The target was an SCP domain-containing protein from Chloroflexota, or possibly one domain of it. Its binding site combined loops with portions of strands and helices, and the starting design was a helical minibinder of 82 residues.

Target sequence: MTKFRQILFIYVLLSLATVTNLATRVNADTLPNKVYLPIVLNPPCLTAAEEAQLAQLLGQDPQQQRPSLTCNYILAQVARDRAADMAERKYFSHVNPDGYGPNYLVEQAGYVLPDYYGDDPKANYIESIAAGNSTATATWQQQWMNSPSHREHLLGLNDFYKNQIEYGIGYAYDPDSPYKYYWVVITAQPGP

Starting binder sequence: SEEEIEAIRKEILVQIEILRSGLKELEKEIKEDGGDPEKLRIVEITRKYLEYVENNIEDFSLETLQIIYQINIVFINAVVVK

The predicted pose of the binder on its target:
Amino acid sequence: MTKFRQILFIYVLLSLATVTNLATRVNADTLPNKVYLPIVLNPPCLTAAEEAQLAQLLGQDPQQQRPSLTCNYILAQVARDRAADMAERKYFSHVNPDGYGPNYLVEQAGYVLPDYYGDDPKANYIESIAAGNSTATATWQQQWMNSPSHREHLLGLNDFYKNQIEYGIGYAYDPDSPYKYYWVVITAQPGP
Amino acid sequence: SEEEIEAIRKEILVQIEILRSGLKELEKEIKEDGGDPEKLRIVEITRKYLEYVENNIEDFSLETLQIIYQINIVFINAVVVK
């Protein structure tokens, strides 16, 4: 859906629905249980409460079609680096300023994709990104689940995505960045 | 409570910063794609909404602040997802 059509939709809603007496709580009261990961010899796959909450939303959505979803530490590190990089270098795109997409980045980090994913360094068959909302719940429910293409990817709604049974999640907060809060989900099918 | 009101005011002000950044990028894209005046008008109306909320943030009830916060979540979806 184009950004113009989404803005037009919101404008129509604002002009038709003068602020009603609909009482809704700000979602700031929703705090995930903080899990302090122990120091381990290998890095943990989920390193922040925000990553853990998004992982629960991804894996436990009742419309999730994947038979399993397992966190992979290479995908997690790439997803985390992606979120931090977008915040630090102030861009919002699947292709980073060096000209690389997420397929290339996970392979450079040591994750083997199936050969039929191809070798285009700009390709994205594995990543969804969002920014601007401070909670995993708002990002999942209001951004990604309101987008047909993101639903297809994240819920595994075709055989290509359904076979992507490994995941990594990244979150970054940077108050000096344009969108403050950056969220990355990578799902991938492990290669032979 | 007064603490609850101040907390949501701070969150809304952060949302406004994010939306202004998103609208600046969207306006650039519209201008590069021919500068459709109707699309540019929608961007400007959205900026006026943000300005109104910011200028009146101290005067809104908690109920109104909660509604504004939820509306702004939807607005952020319109400008920041890929």

The binder's first helix lay against target residues Pro178 to Tyr181, with binder Ile18 also reaching Gly132. Its third helix met target Gly132, Gln142 and Gln143, while its tail ran past Phe92, Ile129, Ala131 and His150. All structures and binding outcomes here came from computation, not experiment.

## Mutant 1: Glu25 and Ile73

The first mutant carried isoleucine in place of Glu25, which had grazed target Tyr179, and glutamine in place of Ile73, which had rested on target Gln142. It was predicted to bind about as strongly as the starting design, which remained the running best. In a shifted pose, Ile25 leaned on Tyr179 and Gln73 hydrogen-bonded to target Asn133 and Gln142. Binder Asn77 lost its hydrogen bond to Gln142, so gains and losses may have cancelled.

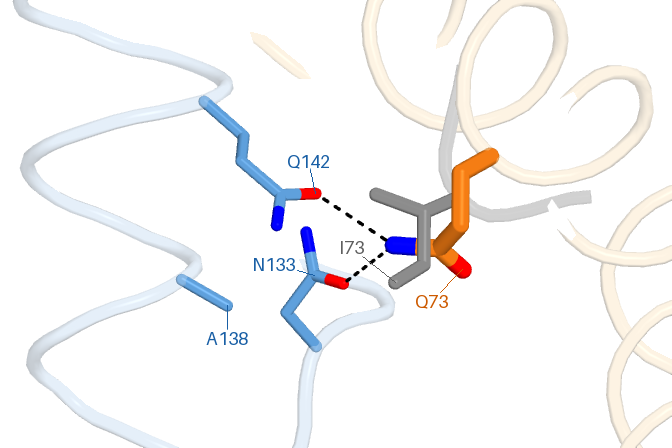
Glutamine (orange) in place of binder Ile73 (gray), with target Asn133, Ala138 and Gln142 in blue. These views use one predicted model apiece and draw its polar contacts as dashes; some don't hold up in repeat predictions, and the text doesn't count them.

## Mutant 2: Ile45

Valine went in place of Ile45, a second-helix residue without a consistent target contact. The modelled binder ended up binding about as well as before. Val45 touched target Tyr11, but this small hydrophobic contact apparently added little, and the substitution was dropped.

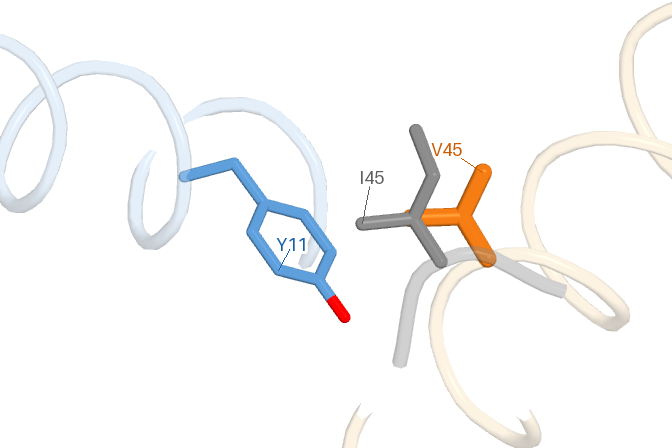
Valine in place of binder Ile45, with target Tyr11.

## Mutant 3: Ser21

Tyrosine was tried in place of Ser21, which had touched target Pro178 and Tyr179 from the first helix and hydrogen-bonded to the Pro178 backbone. Predicted binding improved, and this mutant became the running best. Tyr21 gave up the hydrogen bond but lay against both residues. A broad aromatic ring probably covered the proline and tyrosine better than a small serine could.

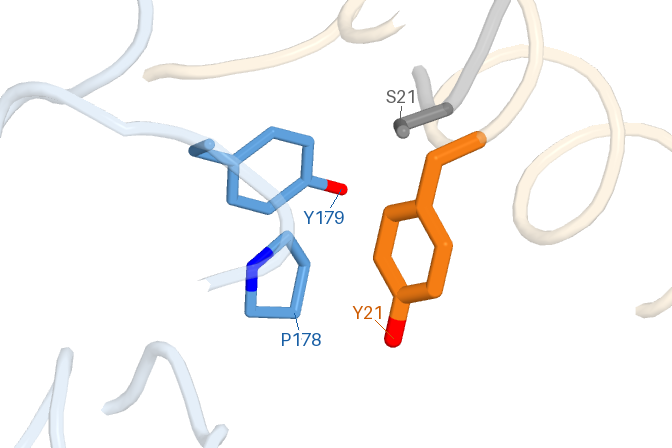
Tyrosine in place of binder Ser21, with target Pro178 and Tyr179.

## Mutant 4: Lys39 and Lys82

This mutant had arginine in place of Lys39, a second-helix neighbor of target Phe4, and serine in place of Lys82, which had met target Phe92, Ile129 and His150. Relative to the running best, the pair strengthened the computed association, and both were carried forward. Arg39 and Ser82 kept those partners, although a backbone hydrogen bond to Ile129 disappeared. The contacts did not explain the gain, and neither substitution could be credited alone.

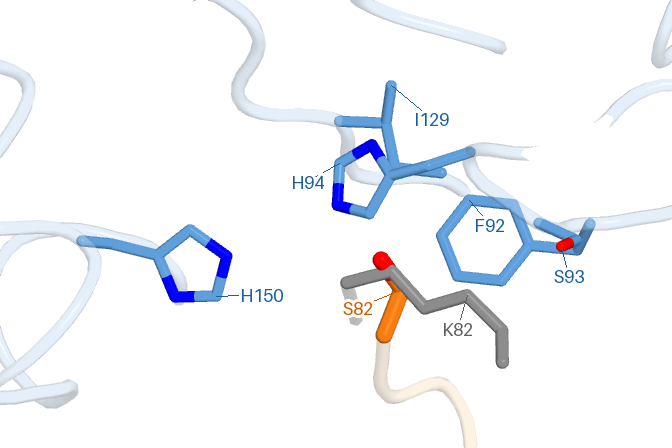
Serine in place of binder Lys82, with target Phe92, Ile129 and His150.

## Mutant 5: Ile73 and Phe75

The third helix received serine in place of Ile73 and glutamate in place of Phe75. The isoleucine had covered target Asn133, Ala138 and Gln142, and the phenylalanine had touched target Ile10. Modelling suggested a large loss of affinity, and the pair was rejected. No reliable pose emerged. Shrinking one hydrophobic side chain and putting a charge near a nonpolar surface could each have contributed.

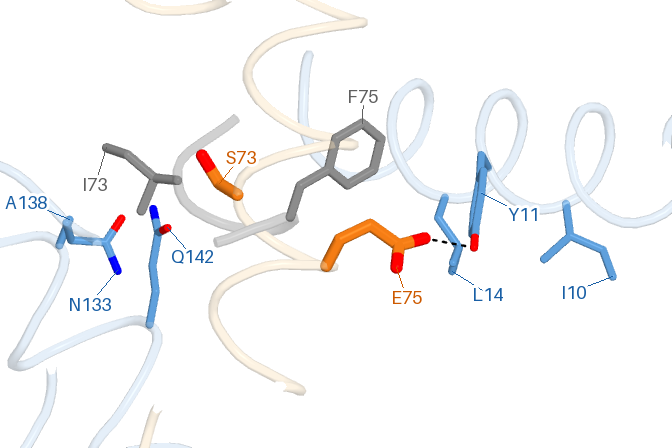
Serine and glutamate in place of binder Ile73 and Phe75, with target Ile10, Tyr11, Leu14, Asn133, Ala138 and Gln142.

## Mutant 6: Glu29 and Arg39

Glutamine in place of Glu29, which had brushed target Lys3, came with tyrosine in place of Arg39, which had rested on target Phe4. The resulting binder was expected to grip about as firmly as the running best and was not kept. The pose moved and neither new residue held a contact, suggesting that the old contacts mattered little.

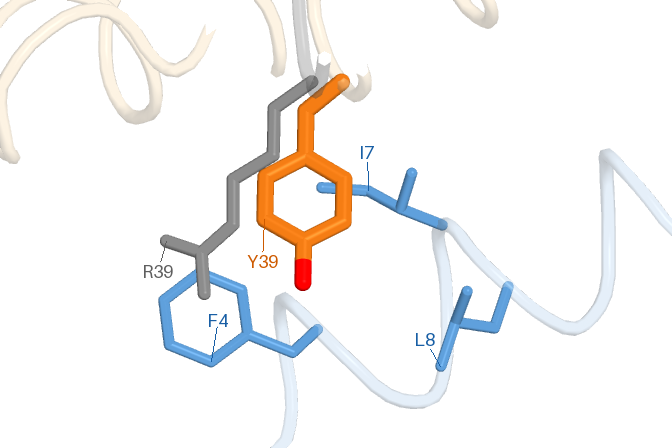
Tyrosine in place of binder Arg39, with target Phe4, Ile7 and Leu8.

## Mutant 7: Glu17

Aspartate in place of Glu17 shortened a first-helix side chain that had formed a salt bridge with target Lys180. The mutant was predicted to bind about as strongly as the running best, so glutamate stayed. Asp17 kept the charge but scarcely reached the lysine. The bridge was probably worth little, as is common where water competes for charged groups.

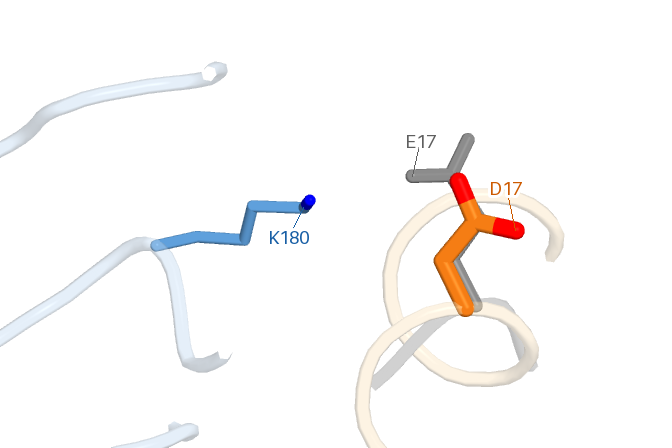
Aspartate in place of binder Glu17, with target Lys180.

## Mutant 8: Arg39 and Val81

Lysine went in place of Arg39, beside target Phe4, and proline in place of Val81, a tail residue that had skimmed target Lys3 and Phe92. In the model, the binder ended up binding much as before, and neither substitution was kept. Lys39 still met Phe4, and Pro81 settled against target Phe92 and Tyr179. However, binder Val80 and Ser82 both lost packing contacts, so the rigid proline may simply have redistributed the tail's hold.

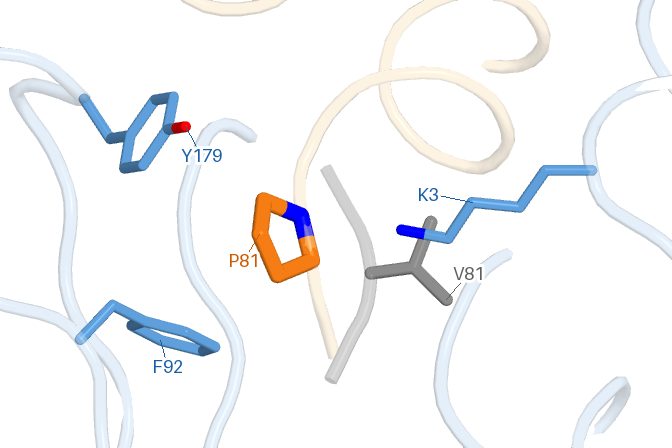
Proline in place of binder Val81, with target Lys3, Phe92 and Tyr179.

## Mutant 9: Arg39 and Ile76

Lysine in place of Arg39, the neighbor of target Phe4, was next paired with tryptophan in place of Ile76, which had sat against target Gly132. Predicted binding deteriorated sharply, and the running best stood. The mutant could not be placed with confidence. Because Lys39 had been tolerated before, tryptophan was the likelier cause. A side chain resting on glycine lies close to the backbone, where there may have been no room for a double ring.

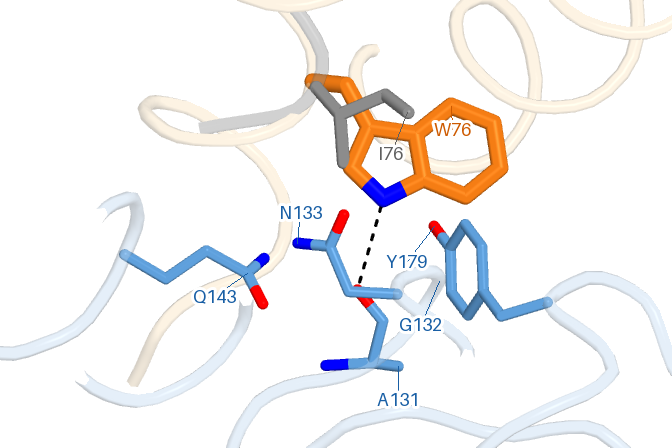
Tryptophan in place of binder Ile76, with target Ala131, Gly132, Asn133, Gln143 and Tyr179.

## Mutant 10: Ile18 and Ile73

This mutant combined valine in place of Ile18 with leucine in place of Ile73. Ile18 had touched target Gly132, Tyr179, Lys180 and Tyr181, while Ile73 had touched Asn133, Ala138 and Gln142. The pair weakened the modelled association relative to the running best and was dropped. Val18 no longer reached Tyr181, and Leu73 lost Asn133. Length and branching seemed to matter even among similar hydrophobic residues, though the two effects could not be separated.

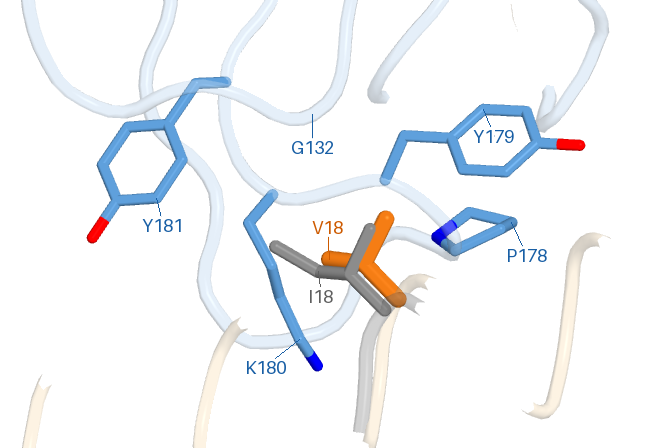
Valine in place of binder Ile18, with target Gly132 and Pro178 to Tyr181.

## Mutant 11: Tyr21

Phenylalanine in place of Tyr21 removed the hydroxyl from the ring that lay on target Pro178 and Tyr179. Modelling suggested that the binder retained its affinity, and tyrosine stayed. Phe21 made the same contacts, supporting the idea that the ring was the useful part.

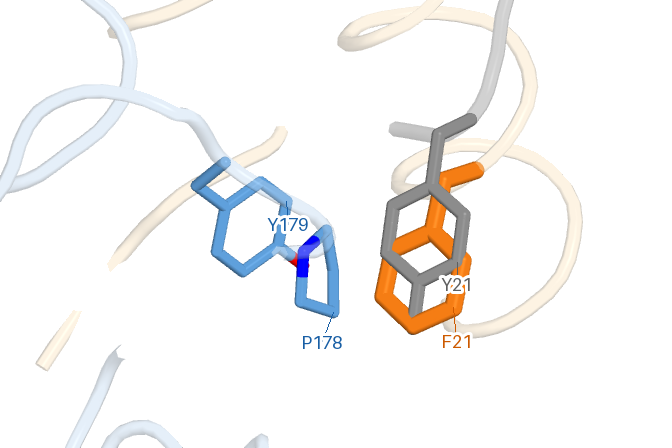
Phenylalanine in place of binder Tyr21, with target Pro178 and Tyr179.

## Mutant 12: Arg39 and Val81

Here lysine in place of Arg39 accompanied glutamine in place of Val81. The arginine had leaned on target Phe4, and the valine had only grazed target Lys3 and Phe92. This yielded a binder predicted to grip more firmly, which became the running best. The pose shifted, leaving Lys39 without a stable partner and Gln81 just brushing Phe92. These sparse contacts did not account for the improvement.

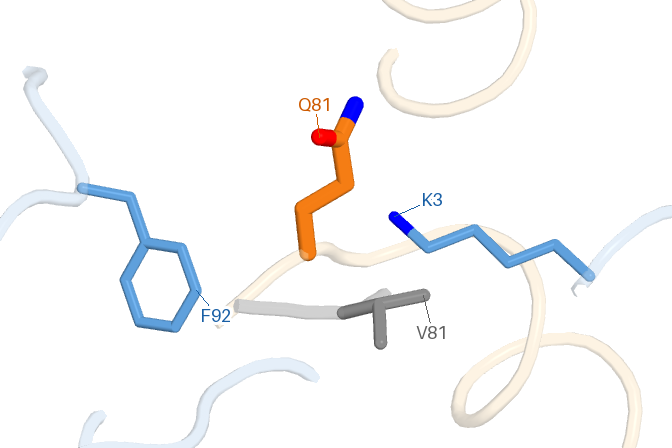
Glutamine in place of binder Val81, with target Lys3 and Phe92.

## Mutant 13: Glu17 and Gly22

The first helix took aspartate in place of Glu17, the salt-bridge partner of target Lys180, and methionine in place of Gly22, which had lightly touched target Tyr179. The mutant was computed to bind far less strongly than the running best and was discarded. Asp17 lost the bridge, Met22 pressed on Tyr179, and binder Ile18 left target Tyr181 as the pose moved. Aspartate alone had been neutral earlier, so methionine's bulk probably displaced the helix, at a cost that new hydrogen bonds elsewhere did not repay.

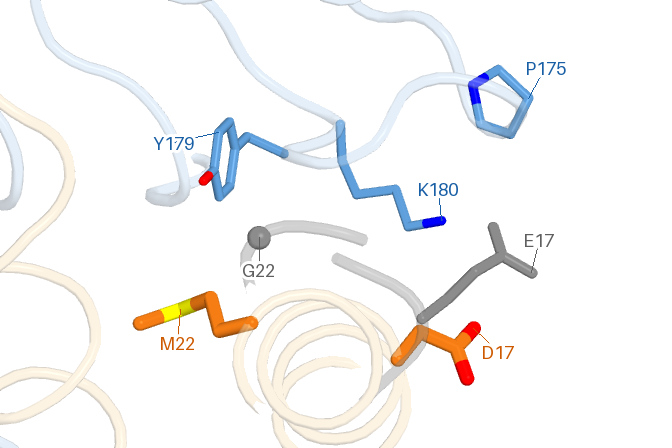
Aspartate and methionine in place of binder Glu17 and Gly22, with target Pro175, Tyr179 and Lys180.

## Mutant 14: Ser82

Valine went in place of Ser82, which had touched target Phe92 and Ile129 and hydrogen-bonded to His150 and the Ile129 backbone. The binder ended up with about the same predicted binding, and serine was retained. In a shifted pose, Val82 kept the packing without either hydrogen bond. Those bonds may have been dispensable, or offset by a new salt bridge between binder Glu29 and target Lys3.

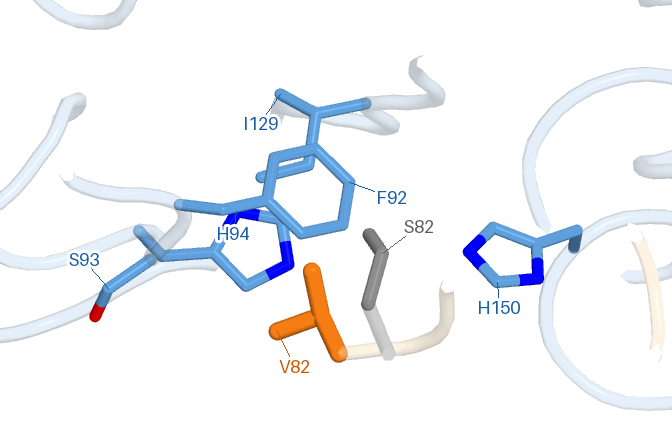
Valine in place of binder Ser82, with target Phe92, Ile129 and His150.

## Mutant 15: Val80

Leucine in place of Val80 enlarged a tail residue nestled among target Phe92, Ala131 and Tyr179. Computed binding deteriorated, so valine stayed. Leu80 kept Ala131 and Tyr179 but lost Phe92, suggesting that the compact valine fitted this spot better.

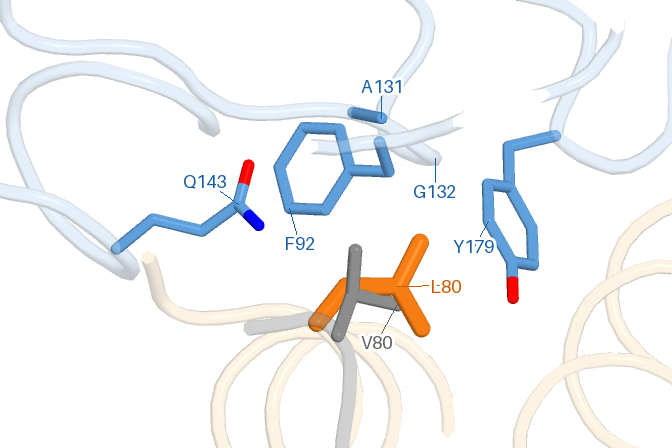
Leucine in place of binder Val80, with target Phe92, Ala131 and Tyr179.

## Mutant 16: Glu63 and Ala78

Tryptophan in place of Glu63 and histidine in place of Ala78 changed two third-helix positions with no lasting target contact. They did not appreciably alter the predicted association and were left behind. Although the pose shifted, neither new side chain engaged the target, which probably explained why their bulk was tolerated.

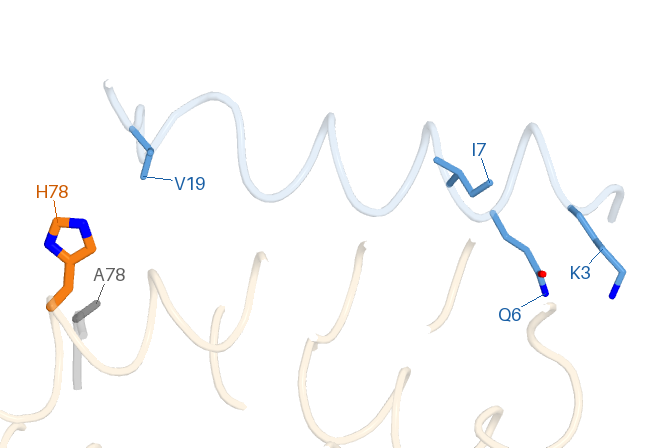
Histidine in place of binder Ala78, with target Lys3, Gln6, Ile7 and Val19.

## Mutant 17: Phe75 and Asn77

Leucine went in place of Phe75, which by then rested on target Tyr11, and serine in place of Asn77, which had touched target Gln142 and Gln143 and hydrogen-bonded to the Gln142 backbone. Modelling suggested a gain in affinity, and both were kept. In the shifted pose, Leu75 had no regular partner, while Ser77 stayed against both glutamines and hydrogen-bonded to target Asn133, which binder Ile76 also now touched. A closer fit around Asn133 may have helped, but neither substitution was tested alone.

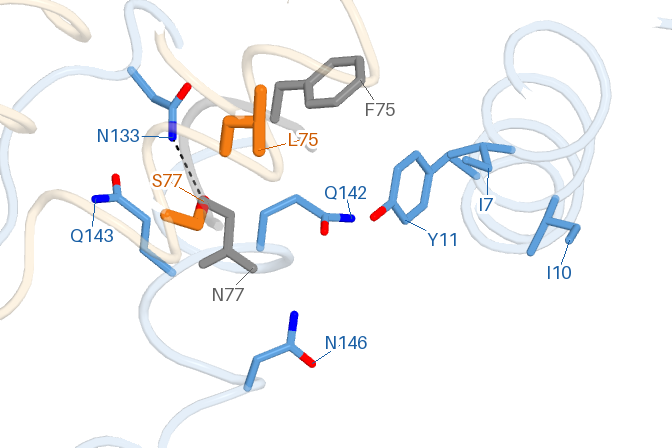
Leucine and serine in place of binder Phe75 and Asn77, with target Tyr11, Asn133, Gln142 and Gln143.

## What the predictions favored

Mutant 17 was the best design overall, with a confidently modelled interface and far better predicted binding than the start. It carried Tyr21, Leu75, Ser77, Gln81 and Ser82, while position 39 had returned to lysine.

Final binder sequence: SEEEIEAIRKEILVQIEILRYGLKELEKEIKEDGGDPEKLRIVEITRKYLEYVENNIEDFSLETLQIIYQINIVLISAVVQS

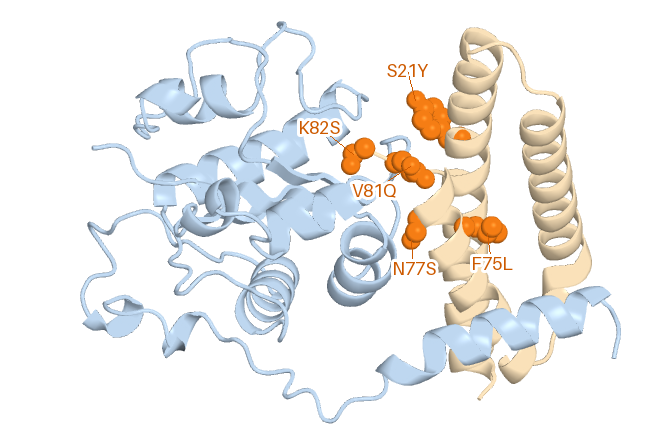
The final complex, with the target pale blue, the binder pale orange and side chains that differ from the start as orange spheres.

On the binder's first helix, the predictions favored an aromatic ring at position 21 against target Pro178 and Tyr179, alongside an isoleucine at 18 that reached target Tyr181. On the third helix, they favored isoleucines at 73 and 76 around target Gly132, Asn133 and Gln142, with serine at 77 and leucine at 75 supported only as a pair. In the tail, valine was preferred to leucine at 80, whereas either serine or valine served at 82.

The salt bridge from binder Glu17 appeared optional, and substitutions at 45, 63 and 78 offered no predicted gain. The models argued against combining serine at 73 with glutamate at 75, or valine at 18 with leucine at 73. They also pointed away from added bulk at 22, 76 and 80, where the binder already seemed to sit close to the target.